Antibody variants against a mycobacterial C40 family peptidase

The target was a C40 family peptidase from Mycobacterium: MPPGRGGQAVQAALSKLGRPYVWGAKGPSAFDCSGLTGWAWRQAGVQLGPDTYTQVNQGVAVPPGEVRAGDLIFPKASYDGRGPGHVMLAISSTQVVHAPQTGDVVRIAPMPPGFIARRPVAT

The starting antibody Fv, with its heavy (H:) and light (L:) chains each numbered sequentially, was: VH: EVQLVQSGAEVKKPGESLKISCKGSGYDVTKSAIGWVRQMPGKGLEWMGIIDLKHSVTRYSPSFQGQVTISADKSISTAYLQWSSLKASDTAMYYCARMVQISQRNVRFDYWGQGTLVTVSS VL: QSVLTQPPSVSGAPGQRVTISCTGSSSLNLDRVYVHWYQQLPGTAPKLLIYGDNKRASGVPDRFSGSKSGTSASLAITGLQSEDEADYYCQSVLLSEKVIVFGGGTKLTVL

Predicted structure:
């Protein structure tokens, strides 16, 4: 069975492990945080907005206990009173893949302890 | 103690090539990007692009894509801006600046080089 | 047309208060981004003055202040001094294009 769209997005993001973080980059050779999630979901046929403020309002809300592969994860620690400053892509309920910051690369990290989650599509 | 030191003023003719430099010191250059900013005579500031010195990955402003080349040599903490064929309209002051990114929505330039004046005339 | 609009010039007498506005176009909602301000003294490089809408950079006197409401940001200078005569630029990001944008600049003249 082919993976669902969330699984396709995760497979795409994982194919980019080790690519550099660059502010404003949208792939395929470098990414910022929302550039990675946007690029990954586009490989699954879904267009996301260009930034964390737009992406946090797309799709449907997901309770933290119901997170699955492909969900967008917005760490509460990244909020600045105007919305999230960072976005990650859930691999599972316990792990994410993201483009973290200048000088770093696309990598896997633990799911943050507090977050808002969005599912771009029901499938 | 953070410093960005740029190469000296240049006087060139149209069609000539040029490469100007920006050397950073007093901080970990592998953890920051360097931006290039143009200021035409009597005009305002224009963002040209950024480079991550650690990976030599460049992003250009759409207005400057294909017009200049931004590059780096991390072994000497130096970013470069270069033209393959200068035009009179390239006459301007060029600044490098250290980029600070707090979030996607919060990007600023906290330290600036002294500027490099490029004059292109026949 | 500039994405960030500033008045071309403002003036004030020593000791007075002046303000410099920075207004986002329809494509740039300043409420969703941060605004920074730079001072460029004659013949010198720009220097970060105010960041994150309202925080002063190191060494900047408290007579400089920044604020932001809706689509407009403002730099205020109280107790105006002759040394404040400079060009002032606001700067932010256009998120839809992921580009860094500067306002057109404001020349402050001290009378």
């Amino acid at each position: 069975m082919p993976p669902g769209r969330g699984g396709q997005a995760v497979q795409a993001a994982l194919s980019k492990l080790g690519r550099p973080y660059v502010w404003g980059a949208k792939g395929p050779s470098a990414f910022d945080c929302s550039g990675l999630t946007g690029w990954a979901w586009r490989q699954a046929g879904v267009q996301l907005g260009p930034d964390t403020y737009t992406q946090v309002n797309q799709g449907v809300a997901v309770p933290p206990g119901e997170v699955r592969a492909g969900d967008l994860i917005f760490p509460k620690a990244s909020y600045d009173g105007r919305g999230p400053g960072h976005v990650m892509l859930a691999i599972s309920s316990t792990q994410v893949v993201h483009a973290p910051q200048t000088g770093d690369v696309v990598r896997i990290a633990p799911m943050p302890p507090g977050f808002i989650a969005r599912r771009p599509v029901a499938t | 103690e953070v410093q960005l030191v740029q190469s000296g003023a240049e006087v060139k003719k149209p069609g000539e090539s040029l490469k100007i430099s920006c050397k950073g010191s007093g901080y970990d250059v592998t953890k920051s990007a360097i931006g290039w900013v143009r200021q035409m005579p009597g005009k305002g500031l224009e963002w040209m692009g950024i480079i991550d010195l650690k990976h030599s990955v460049t992003r250009y402003s759409p207005s400057f894509q294909g017009q200049v080349t931004i590059s780096a040599d991390k072994s000497i903490s130096t970013a470069y801006l270069q033209w393959s064929s200068l035009k009179a309209s390239d006459t301007a002051m060029y600044y490098c600046a250290r980029m600070v990114q707090i979030s996607q929505r919060n990007v600023r330039f906290d330290y600036w080089g002294q500027g490099t004046l490029v004059t292109v005339s026949s | 047309q500039s994405v960030l609009t500033q008045p071309p010039s403002v003036s004030g007498a020593p000791g007075q208060r002046v303000t410099i506005s920075c207004t986002g176009s329809s494509s740039l909602n300043l409420d969703r981004v941060y605004v920074h301000w730079y001072q460029q003294l004659p013949g010198t490089a720009p220097k970060l003055l105010i960041y994150g809408d309202n925080k002063r950079a190191s060494g900047v006197p408290d007579r400089f202040s920044g604020s932001k409401s809706g689509t407009s940001a403002s730099l205020a200078i109280t107790g105006l001094q002759s040394e404040d005569e400079a060009d002032y630029y606001c700067q932010s990001v256009l998120l839809s294009e992921k580009v860094i944008v500067f306002g057109g600049g404001t020349k402050l003249t001290v009378l």

All structures and outcomes described here were computed, and remain plausible predictions that no measurement has checked.

The first variant changed H:Arg105 to His in CDR-H3. The arginine had formed a salt bridge with target Asp80, lain against Tyr53, and hydrogen bonded to the backbone of target Arg82 and Gly83. Predicted binding improved, and this variant became the incumbent, the design on which further swaps were made. The histidine kept the contact with target Tyr53, but otherwise rested on Asp51 and hydrogen bonded to it. Nearby, L:Arg32 gained a salt bridge with target Asp51 and a hydrogen bond to Thr54. The compact ring may have let both loops engage this patch, outweighing the arginine's lost bonds.

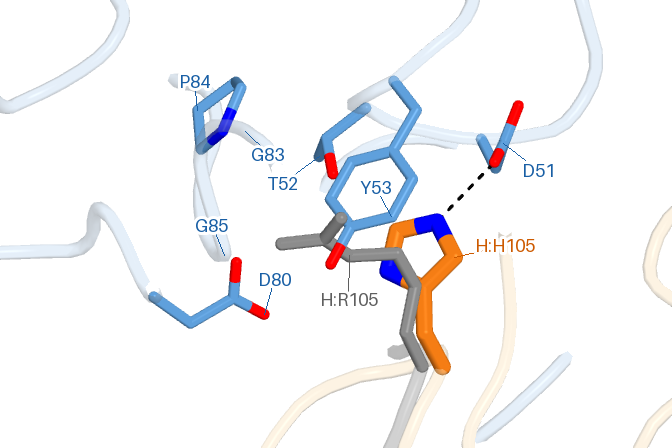
H:Arg105 to His near target Asp51, Tyr53 and Asp80, with the old side chain in gray, the new one in orange and target residues in blue. Dashes in these pictures mark polar contacts in a single prediction; the text follows the consensus of the predictions, so the two can differ.

In CDR-L1, the swap of L:Tyr34 to Glu replaced a ring that lay against target Arg82 and hydrogen bonded to Asp80. This variant was predicted to bind far more weakly and was set aside. The glutamate formed a salt bridge with target Arg82, but the bond to Asp80 disappeared, as did hydrogen bonds from the L:Val33 backbone to target Arg82 and from H:His105 to target Asp51. A carboxylate was probably a poor neighbor for the acidic Asp80, even with an arginine to pair with.

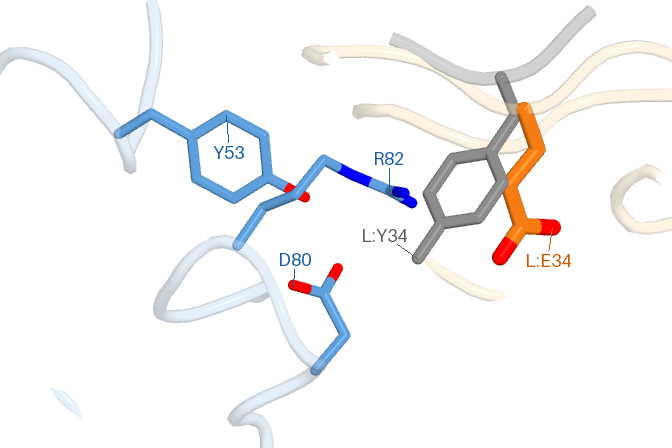
L:Tyr34 to Glu, with target Tyr53, Asp80 and Arg82.

Changing L:Val93 to Ala shortened a CDR-L3 side chain that touched target Trp23. Predicted binding was essentially unchanged, and the incumbent kept valine. Alanine still reached the tryptophan, which suggested that the valine's extra methyl groups added little to its burial.

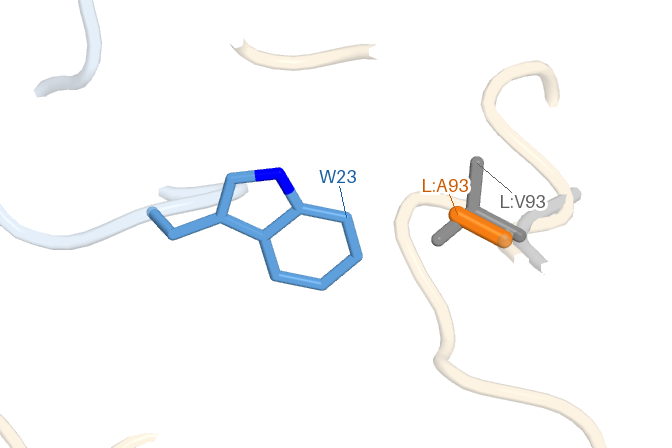
L:Val93 to Ala beside target Trp23.

The next variant combined H:Gln104 to Glu with L:Lys98 to Tyr. The glutamine, in CDR-H3, had hydrogen bonded to target Asp32, Ser34 and the Thr52 backbone, and through its own backbone to Trp23. The lysine, in CDR-L3, had formed a salt bridge with target Asp32, bonded to Ser34 and the Pro50 backbone, and touched Gly24 and Lys26. Together the swaps were expected to enhance affinity, and both entered the incumbent.

The glutamate kept the glutamine's hydrogen bonds except that to target Asp32, although its charge now lay near Asp32 and Asp51. The tyrosine gave up the links to target Asp32 and Ser34, but added contact with Trp23 and a hydrogen bond to Lys26. Better cover of the tryptophan and less positive charge beside the target's lysine could explain the gain, though neither swap was tested alone.

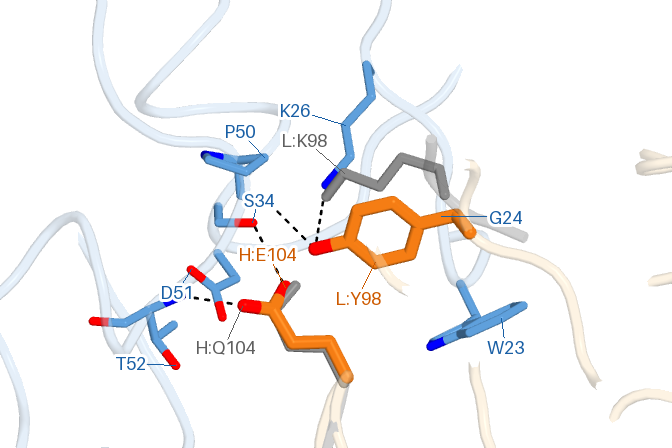
H:Gln104 to Glu and L:Lys98 to Tyr among target Trp23, Lys26, Ser34, Pro50 and Thr52.

Another pairing changed L:Tyr34 to Arg and L:Tyr98 to Glu. In the incumbent, L:Tyr34 hydrogen bonded to target Asp80 and Arg82, while L:Tyr98 lay across target Trp23, Gly24, Lys26 and Pro50. Predicted binding stayed about level, so both tyrosines remained. The arginine bonded to the backbone of target Asp80, and the glutamate touched only Lys26. Target Arg82 exchanged its salt bridge with L:Asp53 for one with L:Asp31, and CDR-H3 gained hydrogen bonds to target Thr52 and Thr102. New polar contacts may have offset the lost ring packing, but the separate effects of the swaps could not be resolved.

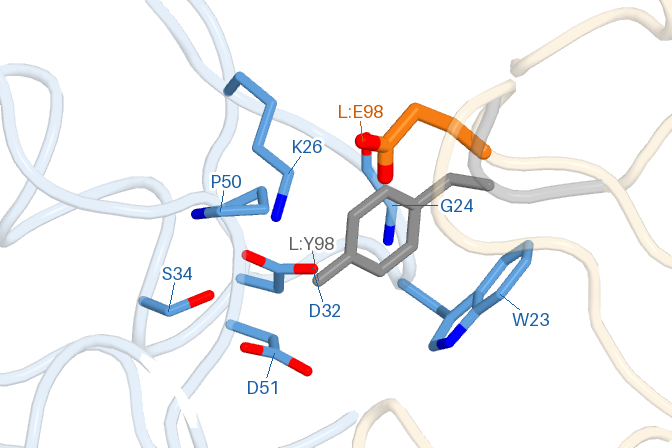
L:Tyr98 to Glu, with target Trp23, Gly24, Lys26 and Pro50.

The swap of H:Gln101 to Asn shortened a CDR-H3 amide that touched target Tyr21 and Trp23 and hydrogen bonded to the former. The resulting design was predicted to bind more tightly and took over as the incumbent. Asparagine no longer leaned on target Tyr21, but kept the bond to it and the contact with Trp23, and added a hydrogen bond to Thr102. H:Met99 also came against target Trp23, and H:Glu104 bonded to the backbone of target Ser34. The shorter side chain probably helped the loop settle against the surface.

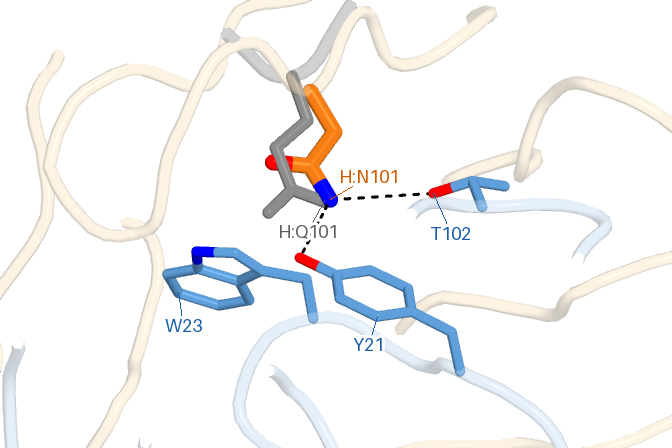
H:Gln101 to Asn, with target Tyr21, Trp23 and Thr102.

In CDR-H2, H:Ile50 to Thr put a smaller, more polar residue where isoleucine had touched target Trp23. The swap had no clear effect on predicted affinity and was not kept. Threonine made no consistent contact with the target, while H:His55 came against target Gly103. This part of the packing around the tryptophan appeared dispensable with the rest in place.

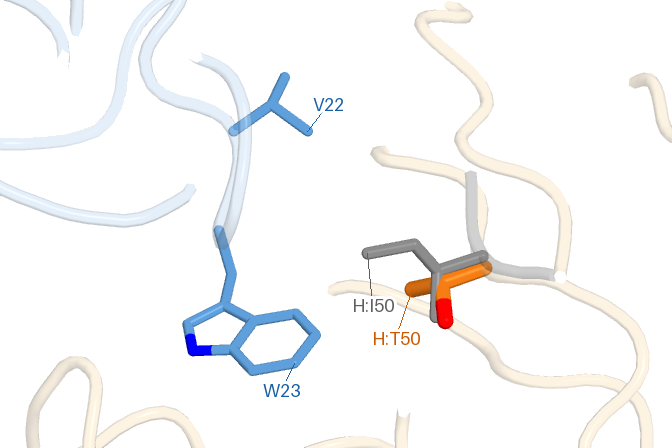
H:Ile50 to Thr near target Val22 and Trp23.

With H:Glu104 to Val, a branched hydrocarbon replaced the carboxylate. By now the glutamate formed a salt bridge with target Lys26, hydrogen bonded to Ser34 and the Thr52 backbone, and touched Asp32, Cys33 and Asp51. Predicted binding was reduced, and the incumbent stood. Valine preserved the backbone bond to target Trp23 and contact with Asp32 and Asp51, but made none of the side chain's polar bonds. The likely cost was filling a polar pocket with a group unable to satisfy it.

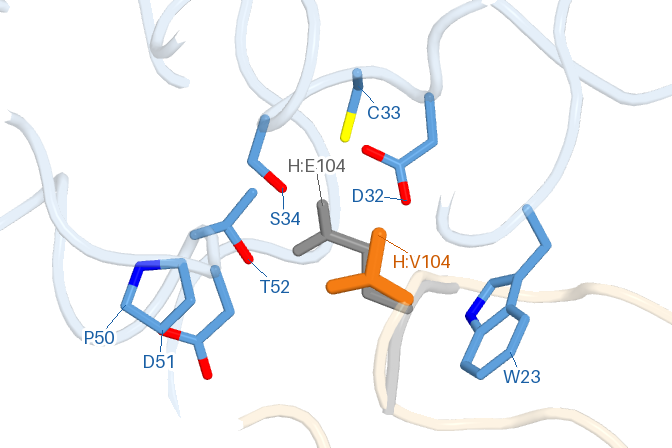
H:Glu104 to Val among target Trp23, Asp32, Ser34, Asp51 and Thr52.

Swapping H:Val57 to Phe enlarged a CDR-H2 residue that rested on target Pro20 and Val22. The variant was predicted to bind about as tightly as the incumbent, which retained valine. The ring stayed on target Val22 and reached Ser29 and Ala30 while leaving Pro20, apparently an even trade of surfaces.

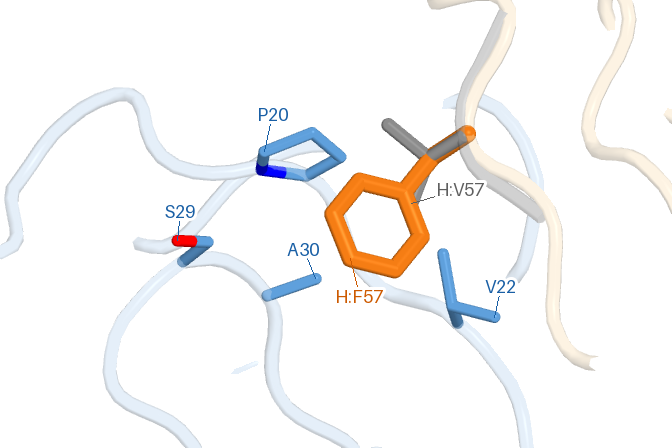
H:Val57 to Phe, with target Pro20, Val22, Ser29 and Ala30.

In CDR-L2, L:Asp53 to Phe replaced a salt-bridge partner of target Arg82. Predicted binding hardly moved, and the swap was left out. Phenylalanine only grazed that arginine, and L:Tyr34 lost its hydrogen bond to it, but the backbones of L:Leu30 and L:Val33 bonded to it instead. The long, flexible target side chain seemed able to find other partners on the light chain.

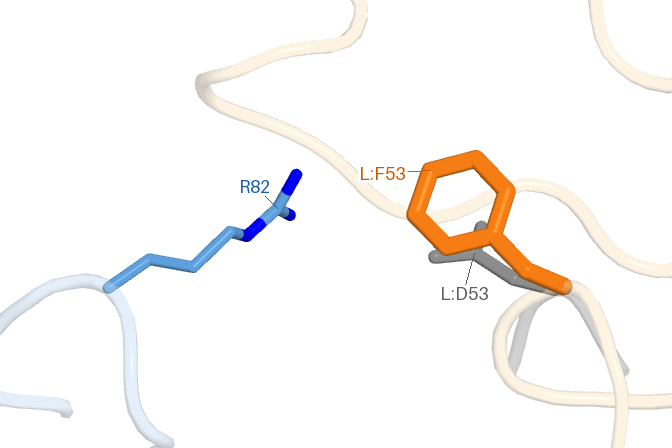
L:Asp53 to Phe beside target Arg82.

The swap of H:Ser103 to Phe placed a ring where a small CDR-H3 residue had sat against target Gly85. It was expected to reduce affinity sharply, and serine stayed. Although the ring added contacts with target Ser78 and His86, the neighboring H:Glu104 lost its salt bridge with target Lys26 and its packing against Asp32 and Cys33, and came near the charge of Asp51. Making room for the ring probably shifted the loop out of its fit.

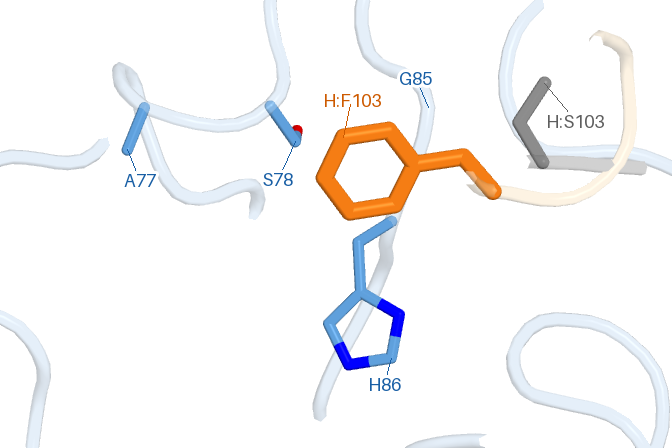
H:Ser103 to Phe, with target Ala77, Ser78, Gly85 and His86.

Changing H:Glu104 to Lys reversed the charge of the residue that paired with target Lys26 and bonded to Ser34 and Thr52, close to Asp32. Predicted binding was greatly reduced, so glutamate was retained. The lysine did form a salt bridge with target Asp32 and still bonded to Ser34, but lost the links to Lys26 and the Thr52 backbone. L:Tyr98 also lost its contact with target Trp23 and its hydrogen bond to Lys26. A long cation may have disturbed the pocket shared with that tyrosine, a cost the nearby target acids alone would not have suggested.

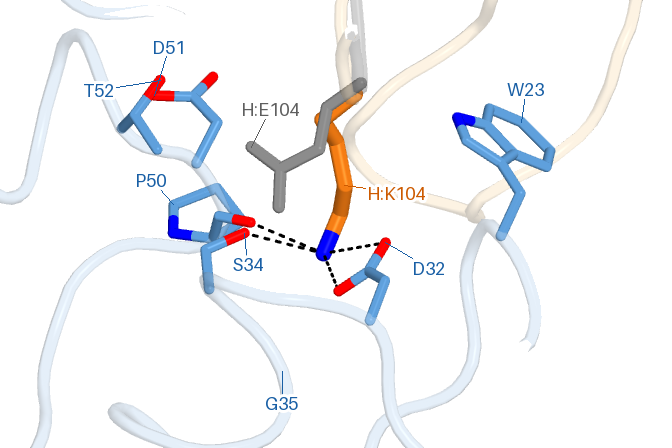
H:Glu104 to Lys among target Trp23, Asp32, Ser34, Pro50 and Asp51.

In CDR-H1, H:Lys31 to Gln removed the charge from a residue that only brushed target Thr102 and Gly103. Expected affinity was much the same, and the incumbent held. Glutamine made equally faint contact, so the position was probably too peripheral for its charge to matter.

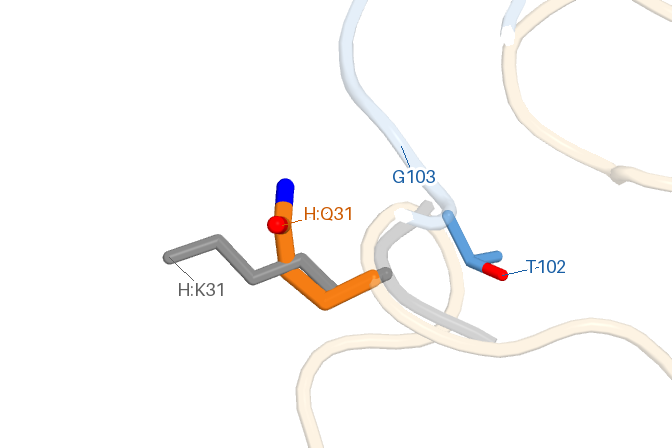
H:Lys31 to Gln near target Thr102 and Gly103.

The swap of H:Asn101 to Glu put an acid in place of the amide that bonded to target Tyr21 and Thr102 and touched Trp23. It left predicted binding unchanged and was not carried forward. Glutamate made the same bonds and also lay against target Tyr21, while some hydrogen bonds elsewhere were lost or exchanged. Bridging target Tyr21 and Thr102, which the original glutamine had not done in the incumbent of the time, seemed more important than length or charge.

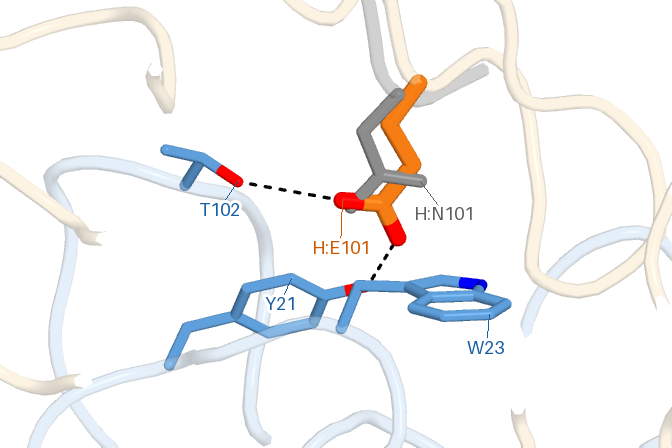
H:Asn101 to Glu, with target Tyr21, Trp23 and Thr102.

With H:Glu104 to Asp, the acid that reached target Lys26, Ser34 and Thr52 became one carbon shorter. This variant was predicted to bind about as well as the incumbent and did not replace it. Aspartate lost the salt bridge with target Lys26 but kept hydrogen bonds to Ser34 and the Thr52 backbone. Since neither valine nor lysine had held both of those, that combination looked more valuable than the salt bridge.

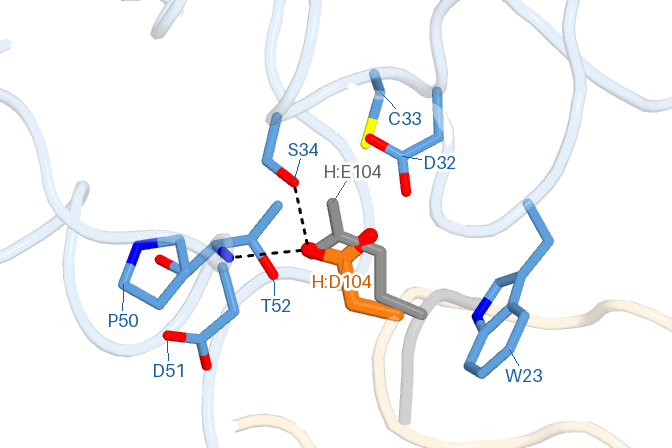
H:Glu104 to Asp among target Trp23, Asp32, Ser34, Asp51 and Thr52.

In CDR-L1, L:Arg32 to Tyr replaced a residue that formed a salt bridge with target Asp51, touched Tyr53 and hydrogen bonded to Thr54. No real change in binding was predicted, and arginine stayed. Tyrosine hydrogen bonded to target Asp51 and Thr54 and lay against Asp51 and Tyr53, apparently doing the same job without a charge.

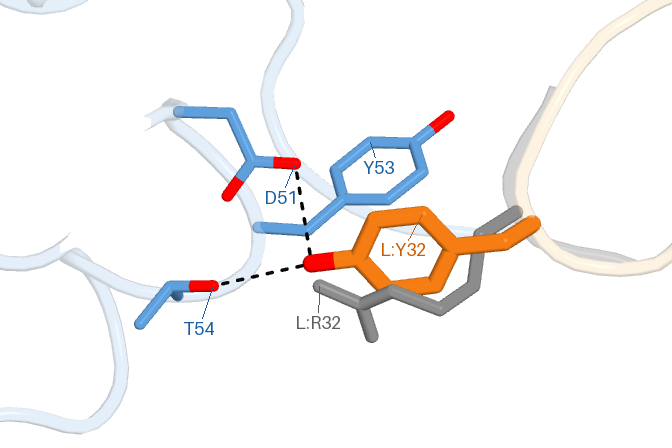
L:Arg32 to Tyr, with target Asp51, Tyr53 and Thr54.

Swapping H:Lys31 to His put a ring at the CDR-H1 position that skimmed target Thr102 and Gly103. Predicted binding was unchanged, and the incumbent kept lysine. Like glutamine, histidine scarcely reached the target, consistent with a position that contributed little.

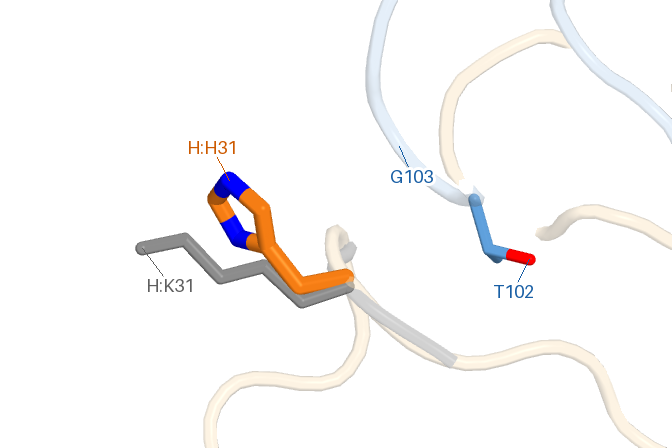
H:Lys31 to His near target Thr102 and Gly103.

The best design overall carried H:Arg105 to His, H:Gln104 to Glu, L:Lys98 to Tyr and H:Gln101 to Asn. Its interface was modelled with confidence, and it was predicted to bind far more tightly than the starting antibody. Its sequence was: VH: EVQLVQSGAEVKKPGESLKISCKGSGYDVTKSAIGWVRQMPGKGLEWMGIIDLKHSVTRYSPSFQGQVTISADKSISTAYLQWSSLKASDTAMYYCARMVNISEHNVRFDYWGQGTLVTVSS VL: QSVLTQPPSVSGAPGQRVTISCTGSSSLNLDRVYVHWYQQLPGTAPKLLIYGDNKRASGVPDRFSGSKSGTSASLAITGLQSEDEADYYCQSVLLSEYVIVFGGGTKLTVL

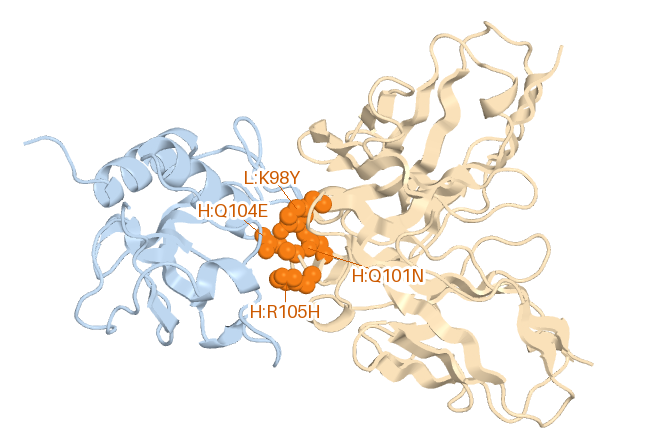
The whole final complex, with the target in pale blue, the binder in pale orange and the side chains that differ from the start as orange spheres.

Taken together, the predictions favored a binder that surrounded target Trp23 and satisfied the polar groups beside it. H:Met99, H:Val107, L:Tyr98 and L:Ile100 lay against the tryptophan and H:Arg59 bonded to its backbone, while H:50 and L:93 each tolerated a smaller residue. The clearest preferences lay in CDR-H3: Asn or Glu at H:101 to bridge target Tyr21 and Thr102, a small residue at H:103, Glu or Asp at H:104 to bond with target Ser34 and Thr52, and His over Arg at H:105 against target Asp51 and Tyr53. On the light chain, tyrosine suited L:34 and L:98, though the gain at L:98 came only alongside H:Glu104, and either Arg or Tyr served at L:32.

The swaps at H:31, H:57 and L:53 made little predicted difference. The predictions argued against a bulky ring at H:103, a nonpolar or positive side chain at H:104, and an acid at L:34 near target Asp80. They also gave no reason to pursue a salt bridge at the expense of the surrounding hydrogen bonds and packing.